Client: The target is a lysozyme inhibitor from Enterobacterales: MNHVALITVLSLVMAVSPHARAENKVMDITLICENSITADIHYADEQGFIDINSPDGERKIRLHKADIVDKYSIITFYDGSALAKVMFMNGSKLNHFELQIGPHGELNTCKGVR
The starting nanobody, numbered sequentially along its chain, is: EVQLVESGGGLVQPGGSLRLSCAASGGTISDAIMGWFRQAPGKEREFVAAIRVAYDSTAYADSVKGRFTISADNSKNTAYLQMNSLKPEDTAVYYCAKVNSRGRLDWGQGTLVTVSS

Structure prediction before any mutation:
Amino acid sequence: MNHVALITVLSLVMAVSPHARAENKVMDITLICENSITADIHYADEQGFIDINSPDGERKIRLHKADIVDKYSIITFYDGSALAKVMFMNGSKLNHFELQIGPHGELNTCKGVR
Amino acid sequence: EVQLVESGGGLVQPGGSLRLSCAASGGTISDAIMGWFRQAPGKEREFVAAIRVAYDSTAYADSVKGRFTISADNSKNTAYLQMNSLKPEDTAVYYCAKVNSRGRLDWGQGTLVTVSS
């Protein structure tokens, strides 16, 4: 399990919620994507998930892992059936993300709003 | 059902200013993200600006930073886009968007902005 990469990546993309308390740390970011897709990335109590909303419905997929590859970070959500990946360039303004839904899905360009 | 009505579009000369409004009904904006997108002829719809209303937290496309300002007024249930130093490249149909606290996305019908001599 790559806890260091996970914590590092989560720290780069998520701000602590203004409503969070120290004992209930919550990391949230909302992605507004092309094709009327939105996604909420939520991390609290050592658990995380992405909640994807699209015209086709809602999907909630638990956090699986995060990786750092060169200048990019990749957050993978996988529950044994459904897969999503959120990708972004490290050191950016953290307002541009790519969301892939499914192992063969196209990339959806997104803006992050904390 | 949420409805979003944009207004304030029109014809303006380069260097001019316009203020777009997006009045929401059927749901409050206070716990939502309000956004503006635009679509120029022959191009895909692109992000312009967004605000998380509760926190006054904003995000902008690089192409509009320093020129455009998004804001919201909870008492009028309305979001605004102040557009300054307009360029011909800003010509597009501007769409308001609302993302509620559960992630539901709603769109307005759009308002045309034309920047031309």
């Amino acid at each position: 399990m790559n806890h260091v990469a996970l914590i590092t990546v989560l720290s780069l993309v998520m701000a602590v919620s203004p409503h969070a308390r120290a004992e209930n740390k919550v990391m949230d970011i909302t992605l507004i994507c092309e094709n009327s897709i939105t996604a909420d990335i939520h991390y609290a109590d050592e658990q995380g998930f992405i909640d994807i909303n699209s015209p086709d419905g809602e999907r909630k997929i638990r956090l699986h892992k995060a990786d750092i590859v060169d200048k990019y970070s990749i957050i993978t959500f996988y529950d044994g059936s459904a897969l999503a990946k959120v990708m972004f360039m490290n050191g950016s303004k953290l307002n541009h993300f790519e969301l892939q839904i499914g192992p063969h899905g196209e990339l959806n360009t997104c803006k992050g709003v904390r | 059902e949420v409805q979003l009505v944009e207004s304030g579009g029109g014809l303006v000369q380069p260097g001019g200013s316009l203020r777009l409004s997006c009045a929401a009904s059927g749901g409050t904006i206070s716990d939502a993200i309000m956004g503006w997108f635009r679509q120029a002829p022959g191009k895909e719809r692109e992000f312009v600006a967004a605000i998380r209303v509760a926190y006054d937290s904003t995000a902008y496309a690089d192409s509009v930073k320093g020129r455009f300002t998004i804001s919201a007024d909870n008492s009028k249930n309305t979001a605004y886009l102040q557009m300054n130093s307009l360029k011909p490249e800003d010509t597009a149909v501007y769409y308001c968007a609302k993302v509620n606290s559960r992630g539901r996305l709603d769109w307005g019908q759009g308002t045309l902005v034309t920047v031309s001599s």

Consultant: All structures and binding effects here are model predictions, and experiments might show otherwise.

Client: Should I expect R52K to leave binding intact, or change it?

Consultant: Change it, much for the worse, by prediction. The binder's Arg52, in CDR2, hydrogen-bonds to the target's Thr30 and the backbone of Val113 and Arg114, and packs against Arg114. With lysine, no reliable pose emerges. The charge remains, so arginine's branched, multi-donor tip probably matters.

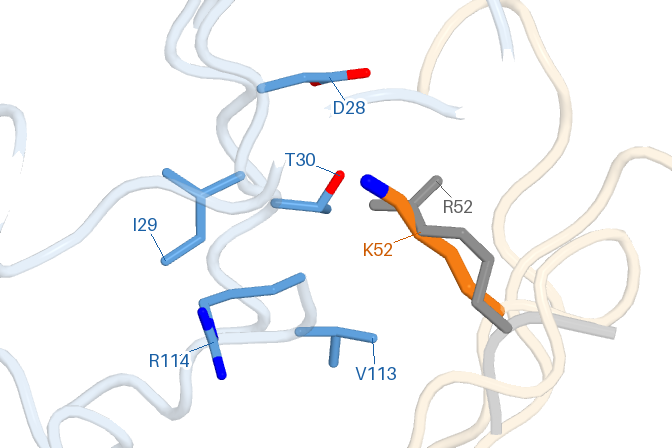
R52K near target Thr30, Val113 and Arg114, with the old side chain gray, the new orange and target residues blue. In every panel, a dashed line is a polar contact in that particular model; some don't hold up in repeat predictions, and the text doesn't count them.

Client: Predict the outcome of Y55L+L105Q on complex formation.

Consultant: It is predicted to be strongly disfavoured. The binder's Tyr55 in CDR2 rests on target Pro18 and His19, and its Leu105 in CDR3 on Ser36 and Thr38. The variant has no dependable placement, and neither edit can be blamed alone.

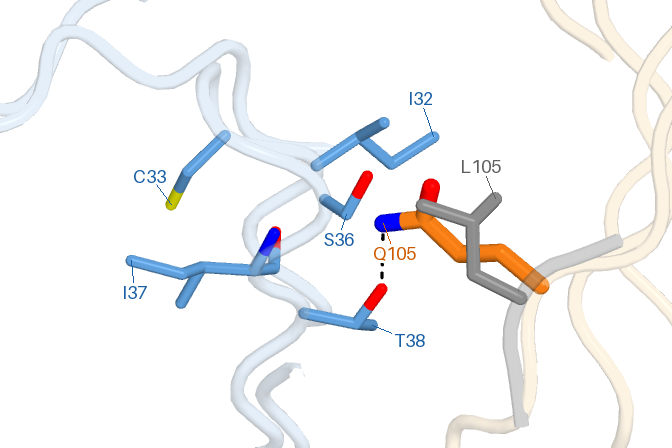
L105Q near target Ile32, Ser36 and Thr38.

Client: Is binding worse or better with G103R?

Consultant: Worse, the prediction says. The backbone of Gly103 in CDR3 hydrogen-bonds to target Thr38, and with arginine the pose becomes uncertain. This version of the loop may depend on glycine's flexibility.

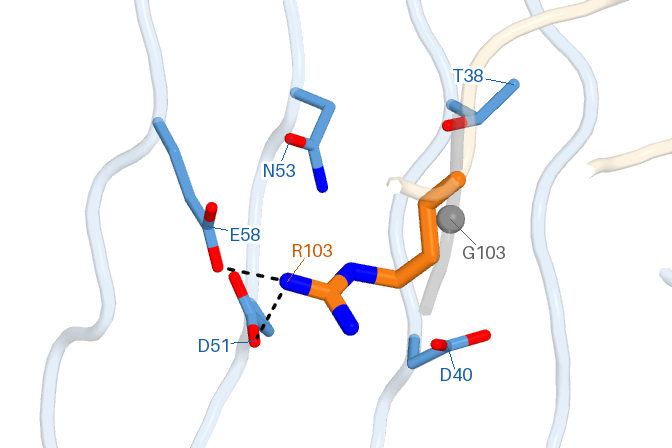
G103R near target Thr38, Asp40 and Asn53.

Client: Statement: R52Q would impair recognition of the target. True?

Consultant: True, predicted recognition is badly impaired, and no trustworthy pose replaces the one Arg52 supports. Glutamine donates hydrogen bonds but is shorter and neutral, so it probably cannot bridge target Thr30 and the Val113–Arg114 backbone.

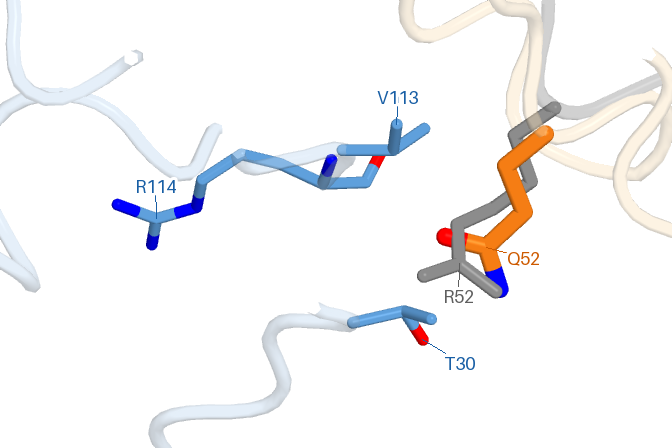
R52Q near target Thr30, Val113 and Arg114.

Client: Is V99K+R102Y predicted to improve on the reference, our best design so far?

Consultant: Yes, an improvement, and it becomes the reference. In CDR3, Val99 packs on target Ile32 and Thr38, whereas Lys99 lies along Thr30 and Thr38 and forms a salt bridge with Asp40. Arg102 offers a backbone hydrogen bond to target Asn53. Tyr102 instead bonds through its backbone to Asp40, packs on Asp40, Phe49 and Asp51, and hydrogen-bonds to His42.

Elsewhere, the binder's Phe47 gains contact with Ile32, while its Gly103 loses the Thr38 bond and its Leu105 leaves Ser36. The loop seems to reseat around Asp40, with credit going to the pair.

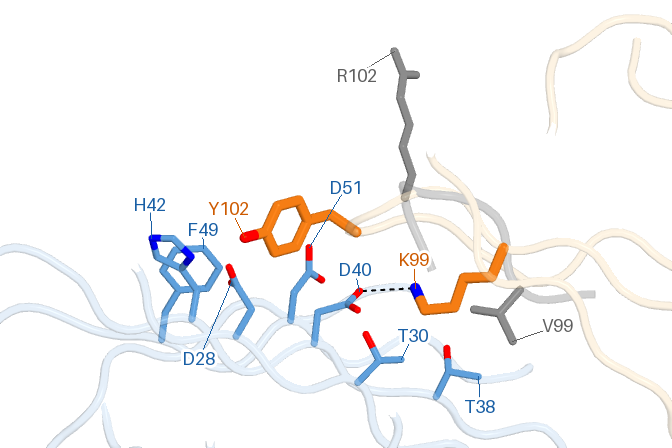
V99K+R102Y near target Thr38, Asp40, His42 and Phe49.

Client: Should R104Y be considered a downgrade?

Consultant: Yes, a predicted downgrade. Arg104 in CDR3 leans on target Asn53, while tyrosine finds no lasting contact. The binder's Tyr102 also loses its hold on Asp40 and Phe49, suggesting that Arg104 helps position the loop.

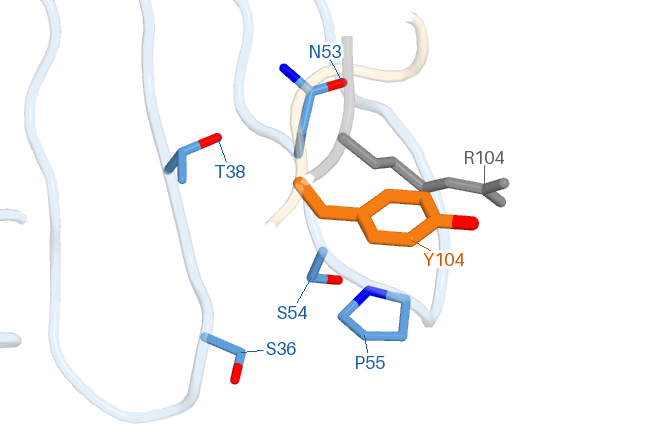
R104Y near target Asn53, Ser54 and Pro55.

Client: Will Y102F leave binding intact, or change it?

Consultant: Leave it about intact, in the prediction, so the reference keeps tyrosine. Phenylalanine gives up the hydrogen bond to target His42 but retains the backbone bond to Asp40 and the packing on Asp40, Phe49 and Asp51. The ring apparently matters more than the hydroxyl.

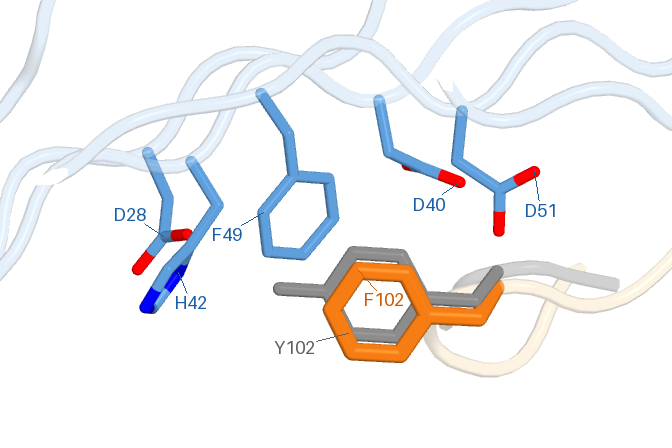
Y102F near target Asp40, His42, Phe49 and Asp51.

Client: What does Y55G do to complex formation?

Consultant: It is predicted to leave it essentially unaffected, and the reference stays. In this design, Tyr55 hydrogen-bonds to target Ser17 and packs on Ser17 and Pro18. Glycine keeps none of that, so those contacts seem to contribute little.

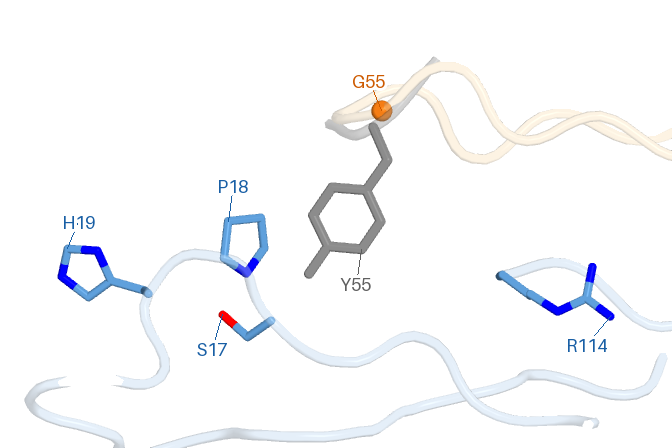
Y55G near target Ser17, Pro18 and His19.

Client: Is binding worse or better with A50V+R52W?

Consultant: Predicted to be far worse, with no settled pose. The binder's Ala50 only grazes target Val113, and valine adds bulk there, while tryptophan removes Arg52's hydrogen-bonding tip. Earlier results suggest that losing Arg52 could suffice, but the valine's share is unknown.

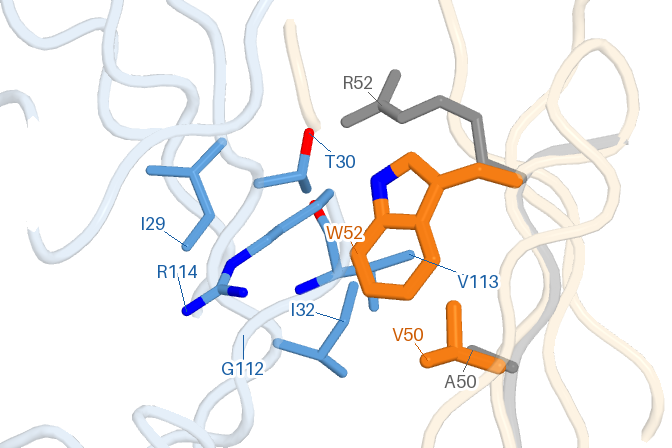
A50V+R52W laid onto the earlier design's pose, near target Thr30, Val113 and Arg114.

Client: Statement: R52Y would impair recognition. True?

Consultant: True, a severe impairment is predicted, and the binder cannot be placed reliably. One hydroxyl on a rigid ring is probably a poor substitute for arginine's bonds to target Thr30, Val113 and Arg114.

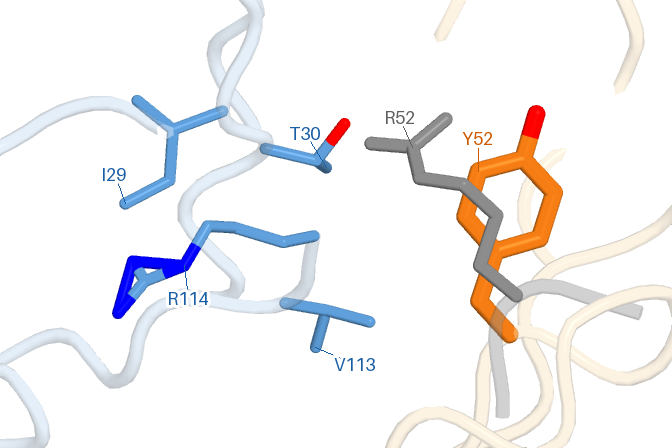
R52Y near target Thr30, Val113 and Arg114.

Client: Is I33T predicted to be an improvement on the reference?

Consultant: No, a long step backward. Ile33 in CDR1 packs against target Thr30 and Val113, and threonine leaves the pose in doubt. Being smaller and polar, it likely fails to fill this hydrophobic spot, which involves the same target residues that the binder's Arg52 grips.

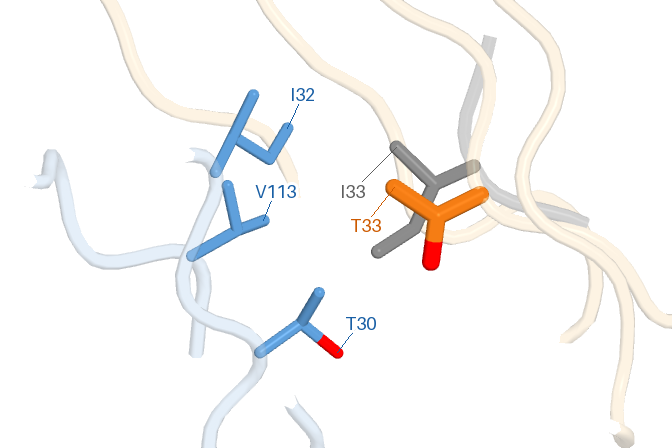
I33T near target Thr30, Ile32 and Val113.

Client: Would K99H count as a downgrade?

Consultant: Yes, a large predicted downgrade, without a credible pose. The binder's Lys99 runs past target Thr30 and Thr38 to pair with Asp40. Histidine is shorter, stiffer and mostly uncharged, so it probably supplies neither that salt bridge nor the compact packing valine offers.

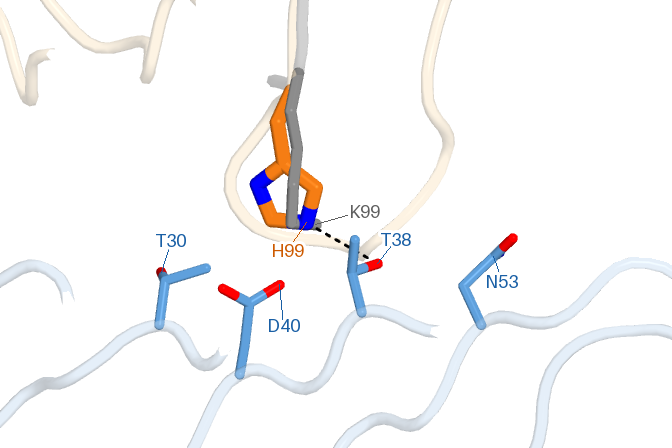
K99H near target Thr30, Thr38 and Asp40.

Client: Should I expect Y55R to leave binding intact, or change it?

Consultant: Change it for the better, by prediction, and this is the new reference. Where Tyr55 touches target Ser17 and Pro18, Arg55 forms a salt bridge with Asp28, hydrogen-bonds to the backbone of Arg114 and packs against that residue. It appears to trade dispensable contacts for a useful charge pair.

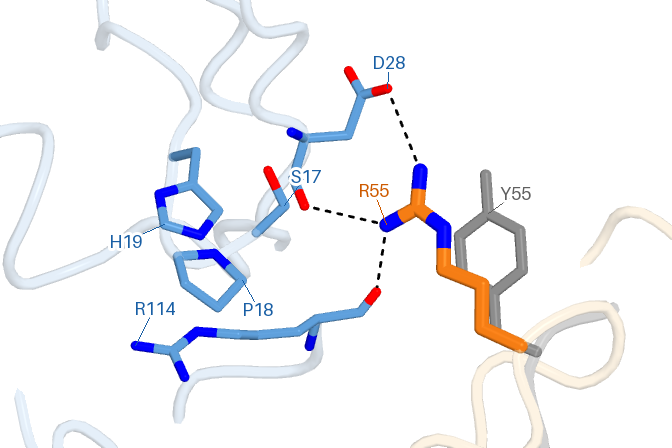
Y55R near target Ser17, Pro18, Asp28 and Arg114.

Client: Predict the outcome of S57R+L105Q on complex formation.

Consultant: Strongly disfavoured in the prediction, with no convincing pose. Ser57 in CDR2 just brushes target Val113 and Arg114, where arginine might crowd or repel. Glutamine makes the binder's Leu105 contact with Thr38 more polar. Both variants containing L105Q fare badly, though neither isolates it.

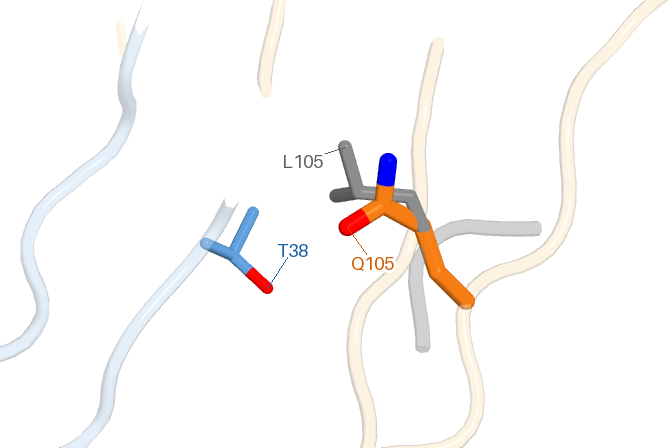
L105Q laid onto the earlier design's pose, near target Thr38.

Client: On the current reference, is binding worse or better with G103R?

Consultant: Better, as predicted here, and it is carried forward. Like the glycine, Arg103 only skims target Thr38, Asp40 and Asn53, although the binder's Lys99 gains a hydrogen bond to Thr38. Arginine's own contacts do not explain the gain. The same edit hurts the starting design, where Gly103 bonds to Thr38; with that bond already gone, replacing glycine may cost less.

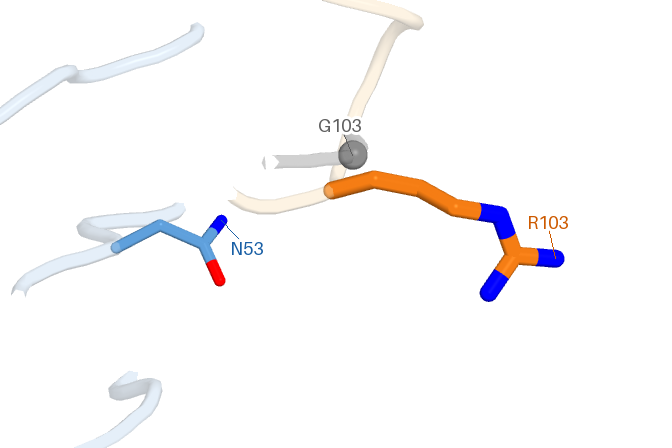
G103R near target Asn53.

Client: Statement: S101R would impair recognition. True?

Consultant: Not true; predicted recognition stays about steady, and the reference keeps serine. Ser101 in CDR3 hardly meets target Asp40, while arginine forms a salt bridge with Asp28. The binder's Arg55 already pairs with Asp28 in the reference, so a second partner may add little.

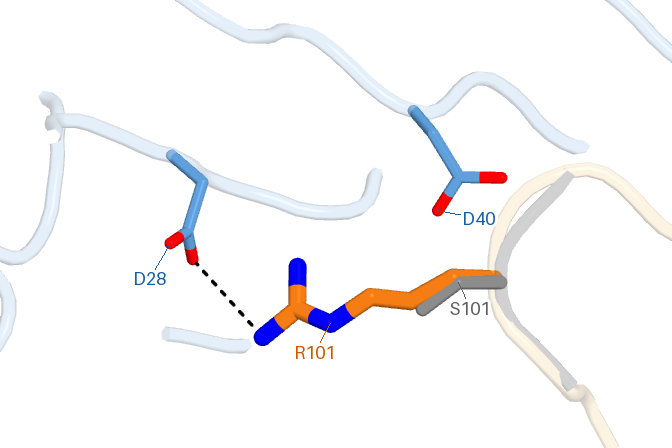
S101R near target Asp28 and Asp40.

Client: Is R55I predicted to improve on the reference?

Consultant: No, a step backward. Isoleucine loses the salt bridge to target Asp28 and the bond to the Arg114 backbone, leaving only a glancing touch on Arg114. That fits the idea that this position rewards charge and reach more than hydrophobic bulk.

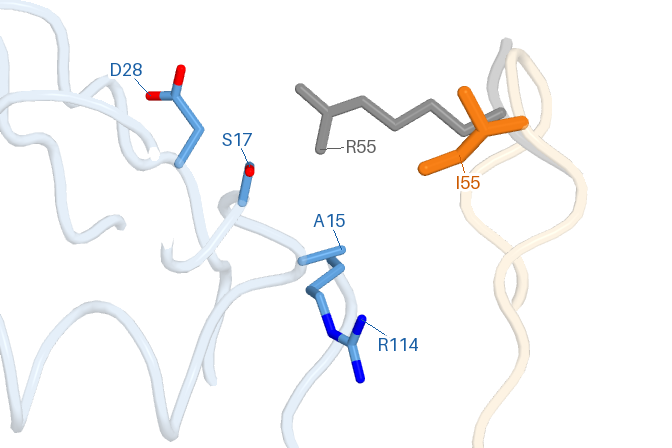
R55I near target Asp28 and Arg114.

Client: Should R55Q+S57K be considered a downgrade?

Consultant: Yes, a steep one by prediction. The binder's Gln55 keeps none of arginine's contacts with target Asp28 and Arg114, and its Lys57, like serine, scarcely reaches Val113 and Arg114. Losing Arg55 probably contributes, and lysine near Arg114 may add repulsion, but the effects cannot be separated.

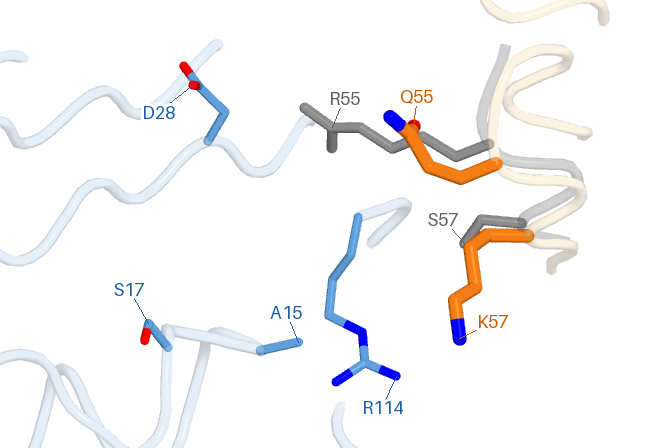
R55Q+S57K near target Ser17, Asp28 and Arg114.

Client: Will L105N leave binding intact, or change it?

Consultant: Change it, greatly for the worse, in the prediction. The binder's Leu105 packs on target Thr38, which asparagine only grazes. The binder also loses Lys99's bond to Thr38 and Arg104's packing on Asn53. Its Ser57 and Arg104 gain bonds to the target backbone at Arg114 and Ser54 respectively, without making up the loss. Leucine's nonpolar packing seems to hold CDR3 in place.

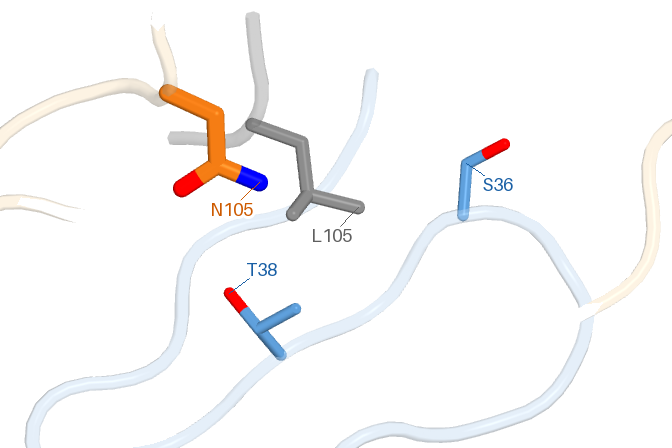
L105N near target Ser36 and Thr38.

Client: Which design is best overall?

Consultant: The one carrying Y55R+V99K+R102Y+G103R, which is predicted to bind far better than the start and has a confidently modelled interface: EVQLVESGGGLVQPGGSLRLSCAASGGTISDAIMGWFRQAPGKEREFVAAIRVARDSTAYADSVKGRFTISADNSKNTAYLQMNSLKPEDTAVYYCAKKNSYRRLDWGQGTLVTVSS

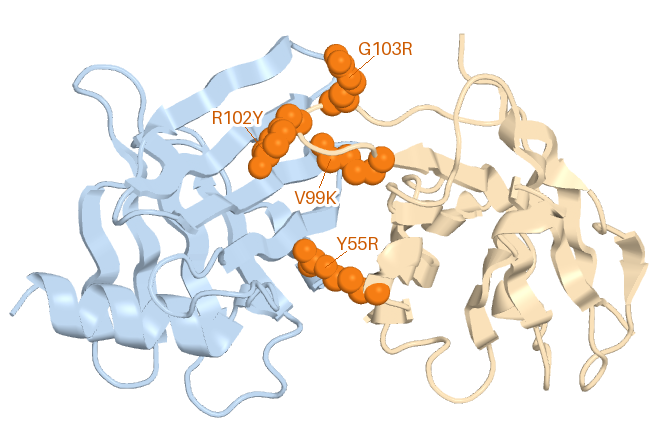
The whole final complex, with the target pale blue, the binder pale orange and side chains that differ from the start as orange spheres.

Client: What does this target want from a binder?

Consultant: The predictions favour two arginines in CDR2: Arg52 bonding to target Thr30 and the Val113–Arg114 backbone, and Arg55 pairing with target Asp28. In CDR3 they favour Lys99 reaching target Asp40, an aromatic ring at 102 against target Phe49 and Asp51, and Arg104 against target Asn53. Arginine at binder position 103 helps only in the later design.

They also favour hydrophobic side chains at binder positions 33, against target Thr30 and Val113, and 105, against target Thr38. The framework's Phe37 and Phe47 cover target Ile32, and its Asp62 pairs with target Lys111, though no edit tests these.

They argue against replacing the binder's Arg52, even with lysine, against histidine at 99 or tyrosine at 104, and against polar residues at 33 or 105. Long basic residues at 57 are suspect, but appear only in paired edits. Positive charge seems most useful where it meets a target carboxylate that the binder does not already engage.